The target is a HigA family addiction module antitoxin from Nostocales.

Target sequence: MLDDLEINYHDFAKVLGVSHQTIQEIINGEKSITVDIAIRLGKALGNGPRLWLNLQQKVDVWDALQTHQEEYNKFMNLV

Starting minibinder sequence: SLYEYYKGILDELEKLLEKVKKGEFSSDEVKEIKKKAKKAIDEVLINYSNEVDDYDPSAKEPDLEITGMALRLSIEFKFVQ

Folding the sequences together gives this model.
Amino acid sequence: MLDDLEINYHDFAKVLGVSHQTIQEIINGEKSITVDIAIRLGKALGNGPRLWLNLQQKVDVWDALQTHQEEYNKFMNLV
Amino acid sequence: SLYEYYKGILDELEKLLEKVKKGEFSSDEVKEIKKKAKKAIDEVLINYSNEVDDYDPSAKEPDLEITGMALRLSIEFKFVQ
Repeated sequence: MLDDLEINYHDFAKVLGVSHQTIQEIINGEKSITVDIAIRLGKALGNGPRLWLNLQQKVDVWDALQTHQEEYNKFMNLV
Repeated sequence: SLYEYYKGILDELEKLLEKVKKGEFSSDEVKEIKKKAKKAIDEVLINYSNEVDDYDPSAKEPDLEITGMALRLSIEFKFVQ
């Protein structure tokens, strides 16, 4: 049963032309979804790249806000 | 919460996947289940990304979990027979 998930990751990674480890790291939240990976996912899963990029962008914005909040707060009147 | 709502949908899809793996459905039923599961997962991805507050730094971990579960289930449903 657990081995079935690993086989699916290997088969899916072959379809994408990426490593099995890349798929595992993305699923576990350990690796970001790049534009290249989002396009590959969107083609393989039939849902396009935008869904994957939108979710990754929200994570990236939150990361930046956590790291640079004081710097960004200096721009109050730009929006 | 938005997280709990969408997590709940994905949890129900995981239960359904387990039943398919146990052989509880016919081949024709599995084909229909795969189509419906894909649609549901895609809708979770669209709706969750549209509804999550971009300025909420405390929500990062829920987004990673939803994305990871959605990707895993998408792969699993694509390969299940």

All structures and effects described here come from computation, and none has been measured in an experiment.

The first mutant carries L45->F in binder helix 2 and K60->L in helix 3. It is predicted to bind far worse than the template, meaning the best design so far, here the starting sequence. Binder F45 meets the same target residues as the leucine did: L51, W52 and L55. Binder L60 keeps target W62 but loses V59 and the salt bridge to D63, and contacts from binder I46, S49 and V52 also disappear. Crowding by the ring and loss of the charge pair are both plausible causes.

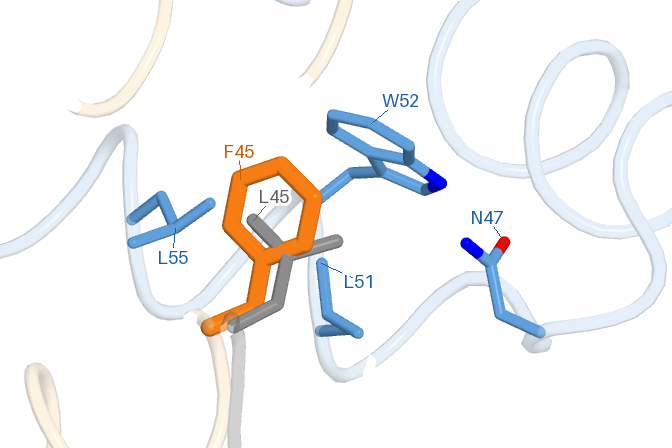
Binder L45->F near target L51, W52 and L55, with the old side chain in gray, the new one in orange and target residues in blue. Each close-up shows one of several predicted models, with close polar atoms joined by dashes; the text goes by what most predictions agree on, which may be fewer bonds.

With L71->S and R72->I in helix 3, computed binding goes down sharply. In the template, binder L71 lies against target I26, I27 and W52, and binder R72 against target L5 and I27. The mutant cannot be placed reliably on the target, so its contacts are unknown. A small polar serine probably covers this hydrophobic patch poorly, though the change at 72 may share the blame.

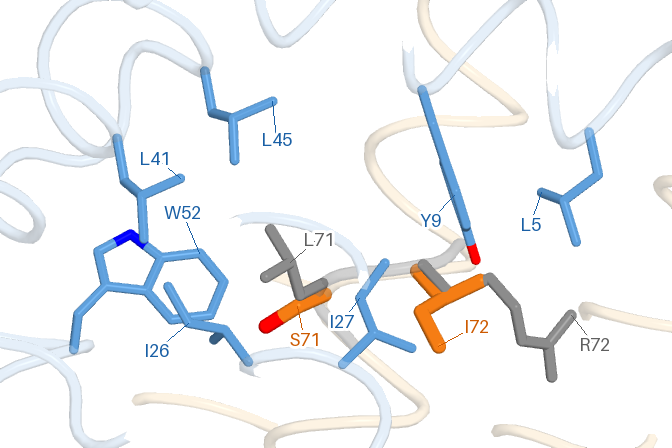
Binder L71->S and R72->I, overlaid on the template's pose, near target L5, I26, I27 and W52.

Combining S49->W in helix 2 with D56->Y in the following loop is predicted to be neutral. The tryptophan retains the contact with target L55 and the backbone hydrogen bond to target K58, and adds packing against that lysine. Binder position 56 trades its backbone hydrogen bond to target W62 for contact with target M76. Gains and losses may cancel, and the template stays as it is.

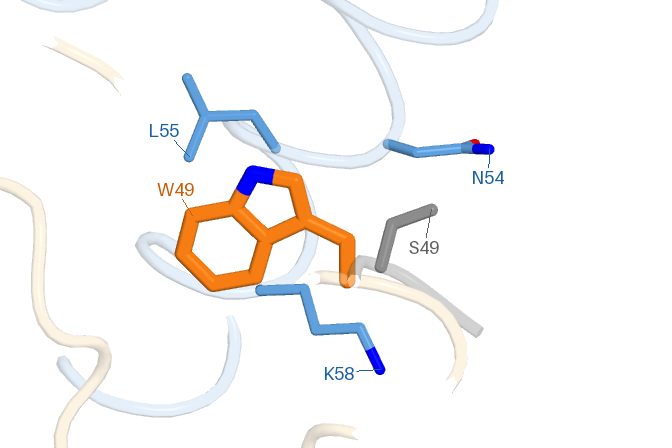
Binder S49->W beside target N54, L55 and K58.

F79->V, near the end of helix 3, leaves computed binding about the same. The phenylalanine spans target N8, D11 and F12, whereas valine reaches only N8. Nearby, binder R72 gains target Y9 and binder I75 loses target N8. The full reach of the ring appears dispensable, but valine offers no advantage and is not kept.

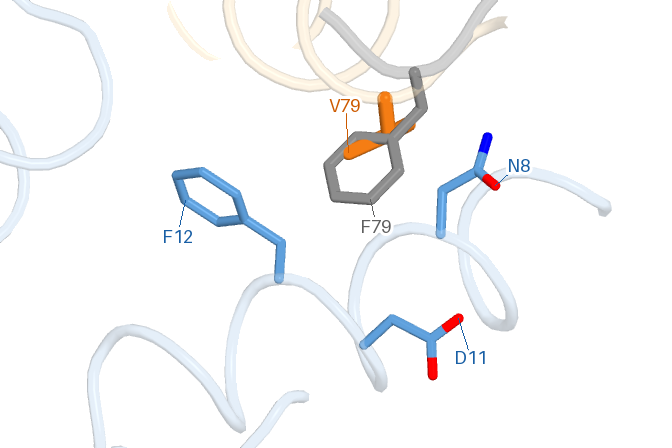
Binder F79->V with target N8, D11 and F12.

The pair D56->P in the loop and L71->P in helix 3 is predicted to be strongly deleterious. No dependable complex emerges to show what becomes of the loop's backbone hydrogen bond to target W62 or the leucine's packing against target I26, I27 and W52. Proline lacks the amide hydrogen that a helix needs, so P71 likely distorts helix 3 as well as shrinking a hydrophobic contact. The loop proline could also contribute.

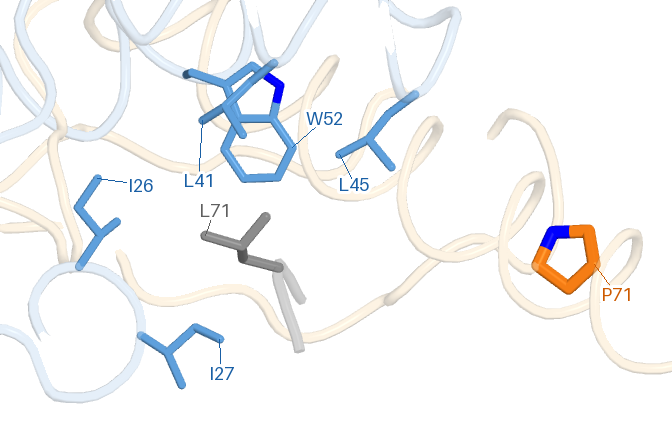
Binder L71->P, superimposed on the template's pose, among target I26, I27, L41, L45 and W52.

Predicted binding is weaker with I75->V in helix 3. Isoleucine touches target N8, Y9 and F12; valine, one carbon smaller, holds N8 and F12 but no longer reaches Y9. Both side chains are hydrophobic and beta-branched, so the difference probably comes from how fully they fill the space beside the target's aromatic rings. Binder I75 stays.

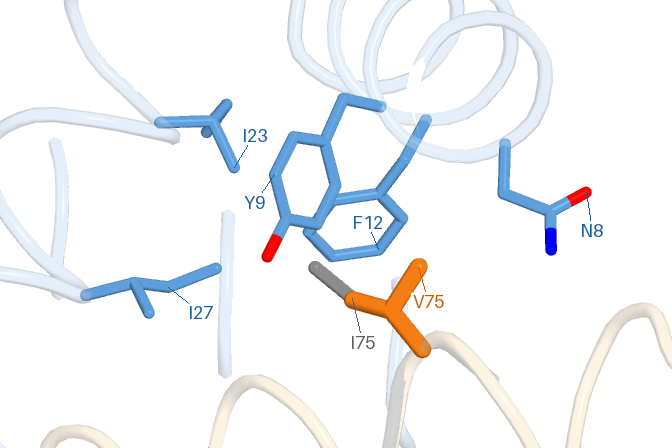
Binder I75->V facing target N8, Y9 and F12.

The loop substitution D54->E is predicted to be beneficial. Aspartate forms a salt bridge with target K58, and glutamate preserves it while also packing against target K58 and V61. The extra methylene seems to supply nonpolar contact without sacrificing the charge pair. Although binder R72 loses its contact with target L5, this mutant becomes the template.

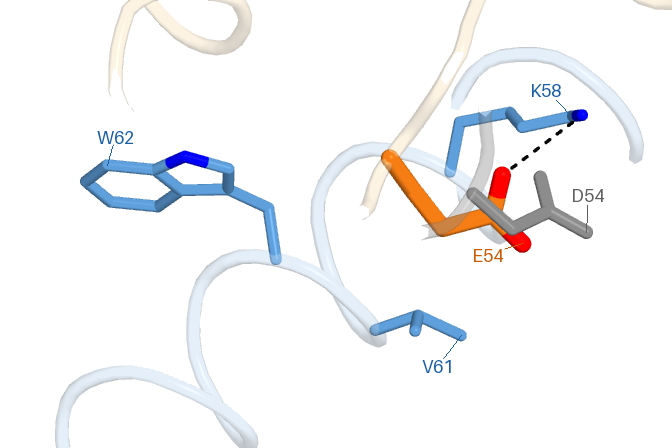
Binder D54->E next to target K58, V61 and W62.

With V52->R in the loop and A70->P in helix 3, the modelled interface deteriorates severely. In the template, binder V52 rests against target K58 and hydrogen-bonds to it through the backbone, while binder A70 has no consistent target contact. The mutant's placement is too uncertain to read contacts from. Arginine may be repelled by the target lysine, and proline may kink the helix, but the two effects cannot be separated.

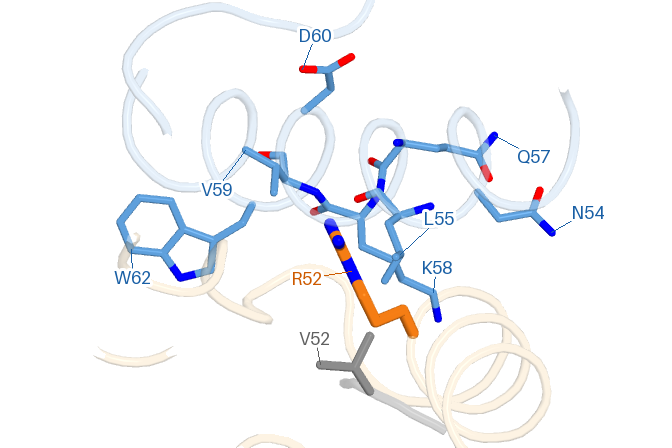
Binder V52->R, overlaid on the template's pose, near target L55, K58 and W62.

The helix 3 mutant K60->Y is predicted to bind worse. Lysine lies against target W62 and forms a salt bridge with target D63, whereas tyrosine only grazes W62 and has no charge to offer. Binder E54 also loses its packing and binder S49 its backbone hydrogen bond, despite new contacts elsewhere. Both uncharged replacements at 60, leucine and tyrosine, accompany weaker predicted binding, which suggests that the salt bridge matters.

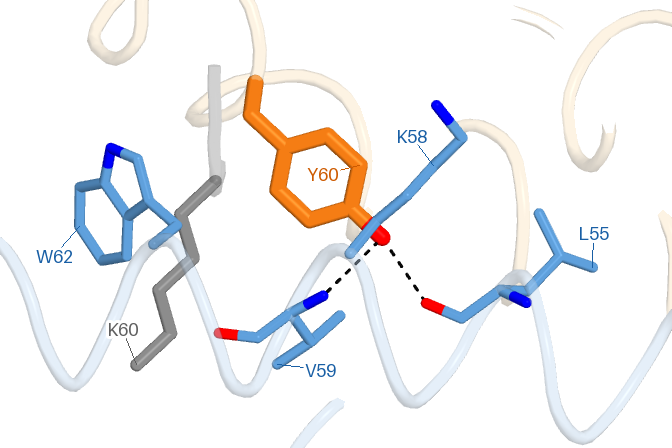
Binder K60->Y, with the template laid onto the mutant's pose, near target K58, V59 and W62.

Computed binding is essentially unchanged by V52->Q in the loop. Glutamine makes only a glancing contact with target K58, giving up the valine's packing and backbone hydrogen bond. In helix 2, binder K38 shifts its hydrogen bond from the backbone of target G46 to that of target L45, and binder S49 gains target L51. The contacts do not clearly explain why the losses cost so little. The template keeps V52.

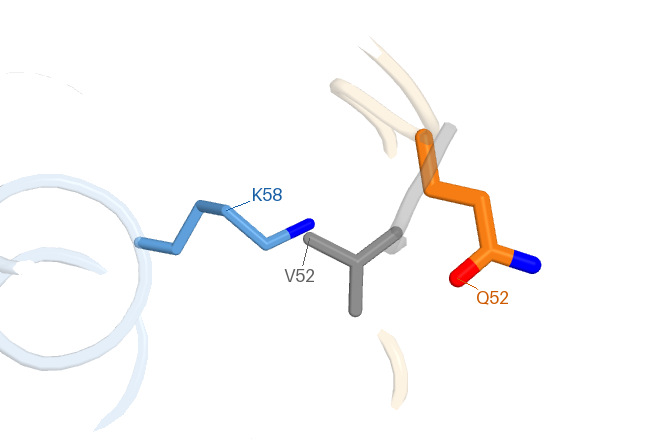
Binder V52->Q alongside target K58.

With S49->L in helix 2, computed binding goes up. Serine already contacts target N54 and L55; leucine keeps both, retains the backbone hydrogen bond to target K58 and adds packing against it. A larger nonpolar side chain plausibly suits target L55 and the aliphatic stem of K58, outweighing contacts lost by binder I46, V52 and E54. Tryptophan also reached K58 without a net gain, but it came with a second substitution. L49 joins E54 in the template.

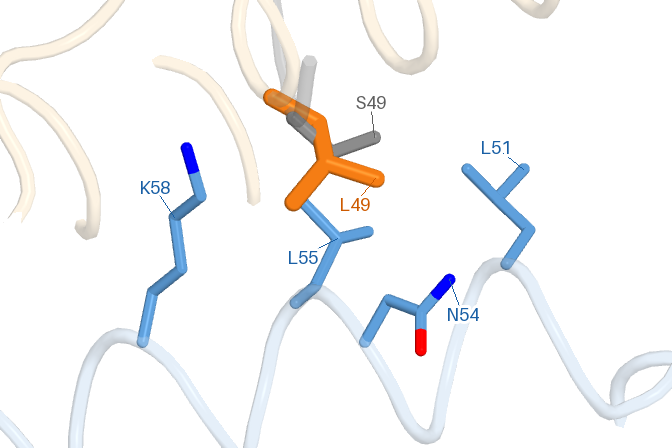
Binder S49->L among target L51, N54, L55 and K58.

G68->Q in helix 3 is predicted to be deleterious. Glycine scarcely reaches target I27, while glutamine packs against target I27 and N28 and hydrogen-bonds to the N28 backbone. However, binder L64 loses target G29 and binder R72 loses target I27. The absence of a side chain may let the helix sit close to the target, so that new contacts here come at the neighbours' expense. Glycine is retained.

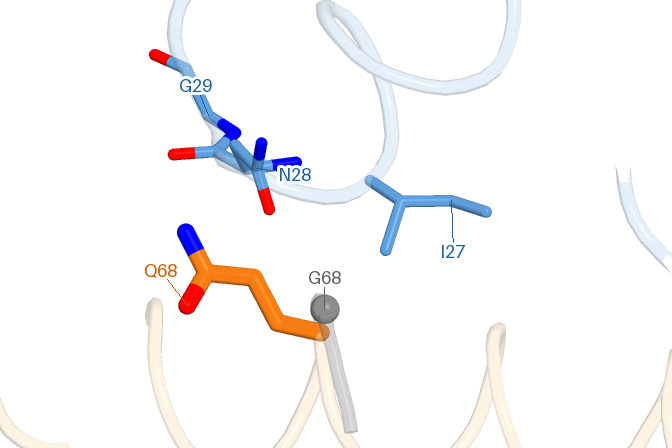
Binder G68->Q opposite target I27, N28 and G29.

The modelled interface improves with D63->F and K78->F, both in helix 3. Binder D63 touched only target W62, but F63 lies against L55, K58, V59 and W62, a largely nonpolar surface that should suit a ring better than a carboxylate. Binder position 78 exchanges a hydrogen bond to the backbone of target A44 for packing against target F12. Binder L64 and T67 also gain packing, and E54 regains its salt bridge. Neither substitution is tested alone, so the credit cannot be divided, and both enter the template.

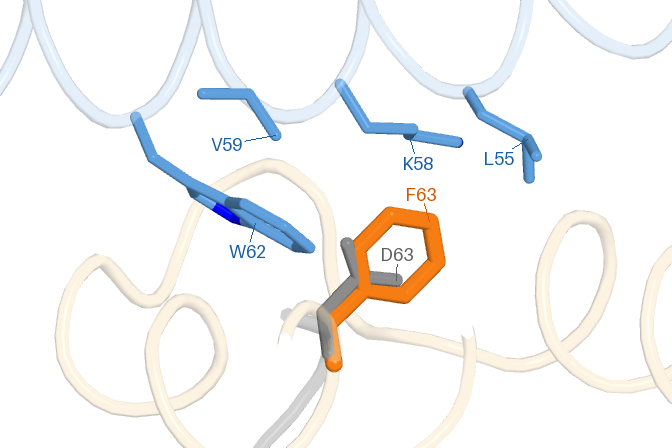
Binder D63->F with target L55, K58, V59 and W62.

A mutant with L49->Y in helix 2 and Y55->E in the loop is predicted to bind about as well as the template. Tyrosine covers target N54, L55 and K58 as leucine does, and shows a backbone hydrogen bond to K58. Either residue at binder position 55 merely brushes target W62 and L65, and binder F78 loses target F12. Position 49 appears to have room for a ring, but neither substitution is adopted.

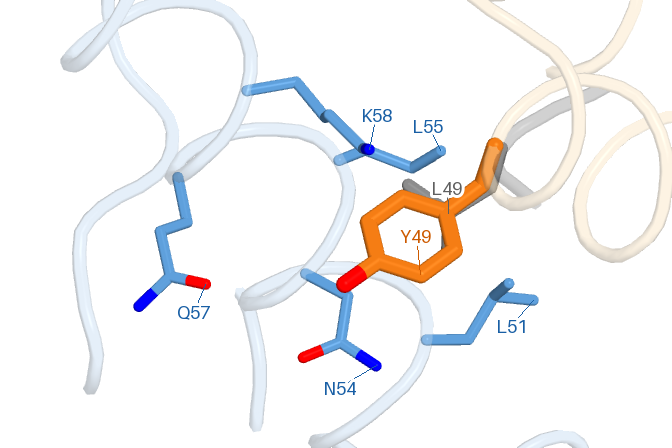
Binder L49->Y beside target N54, L55 and K58.

Together, the loop substitutions V52->Q and D53->Y are predicted to be neutral. Glutamine touches target K58 and W62 just as valine does in this template, and binder position 53 keeps its backbone hydrogen bond to target W62. Binder P57 picks up target L65. A bond made by the main chain can survive a change of side chain, which may explain the tolerance. The template is unchanged.

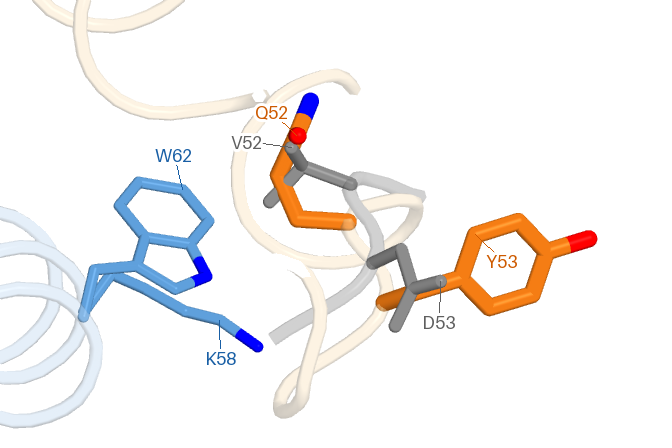
Binder V52->Q and D53->Y near target K58 and W62.

With G68->M and F79->Q in helix 3, predicted binding is weaker. Methionine reaches target I27 and L55, but binder L64 and R72 again lose target G29 and I27, respectively. Binder Q79 touches target N8 and hydrogen-bonds to its backbone, while giving up D11 and F12. The resemblance to G68->Q points to crowding at 68, although a cost from the polar residue at 79 cannot be excluded. Neither is carried forward.

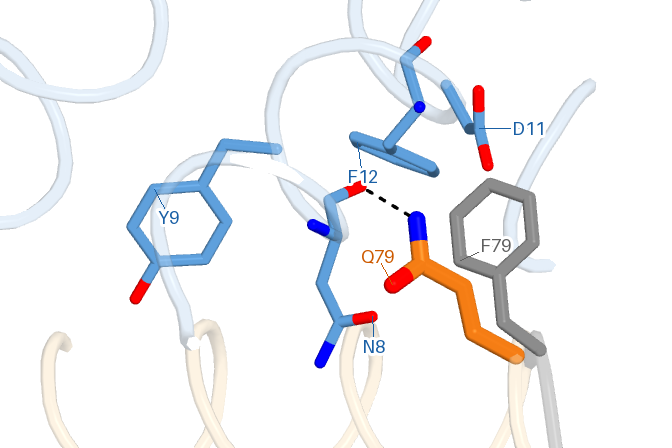
Binder F79->Q facing target N8, Y9, D11 and F12.

The best design overall carries S49->L, D54->E, D63->F and K78->F. It is predicted to bind far better than the starting sequence, and its interface is modelled with confidence.

Final sequence: SLYEYYKGILDELEKLLEKVKKGEFSSDEVKEIKKKAKKAIDEVLINYLNEVDEYDPSAKEPFLEITGMALRLSIEFFFVQ

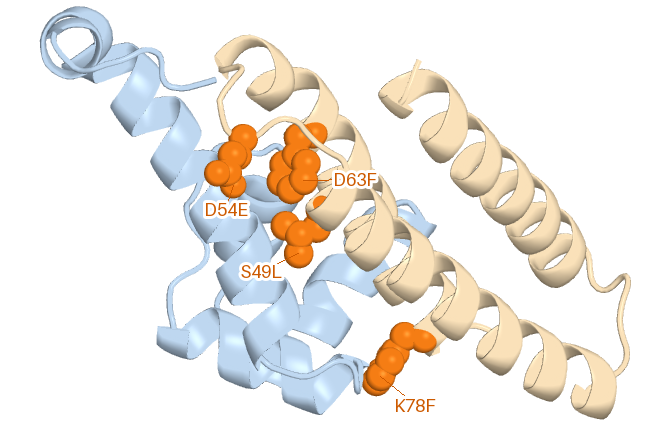
The final complex, with the target in pale blue, the binder in pale orange and the side chains that differ from the start as orange spheres.

Against this target, the predictions favor nonpolar coverage of the helical surface formed by target L51, W52, L55, V59, W62 and the stem of K58. Binder L45, L49 and F63 supply it. Leucine at 49 is favored over serine, and tyrosine appears tolerated there, while phenylalanine at 63 is supported only jointly with phenylalanine at 78. Beside this surface, the predictions favor complementary charges with long side chains: binder E54 for target K58, and binder K60 for target D63.

Further along helix 3, they favor retaining hydrophobic L71 against target I27 and W52, although that position was only changed in pairs, and isoleucine over valine at 75 against target N8, Y9 and F12. Binder F78 and F79 also meet target F12, with valine tolerated at 79. Binder loop positions 52, 53 and 55 seem to allow some variation.

The predictions argue against removing the positive charge at binder position 60, shortening the side chain at 75 and, probably, placing proline within helix 3. They also favor glycine at 68, where the larger side chains tried make contacts of their own while neighbouring residues lose theirs.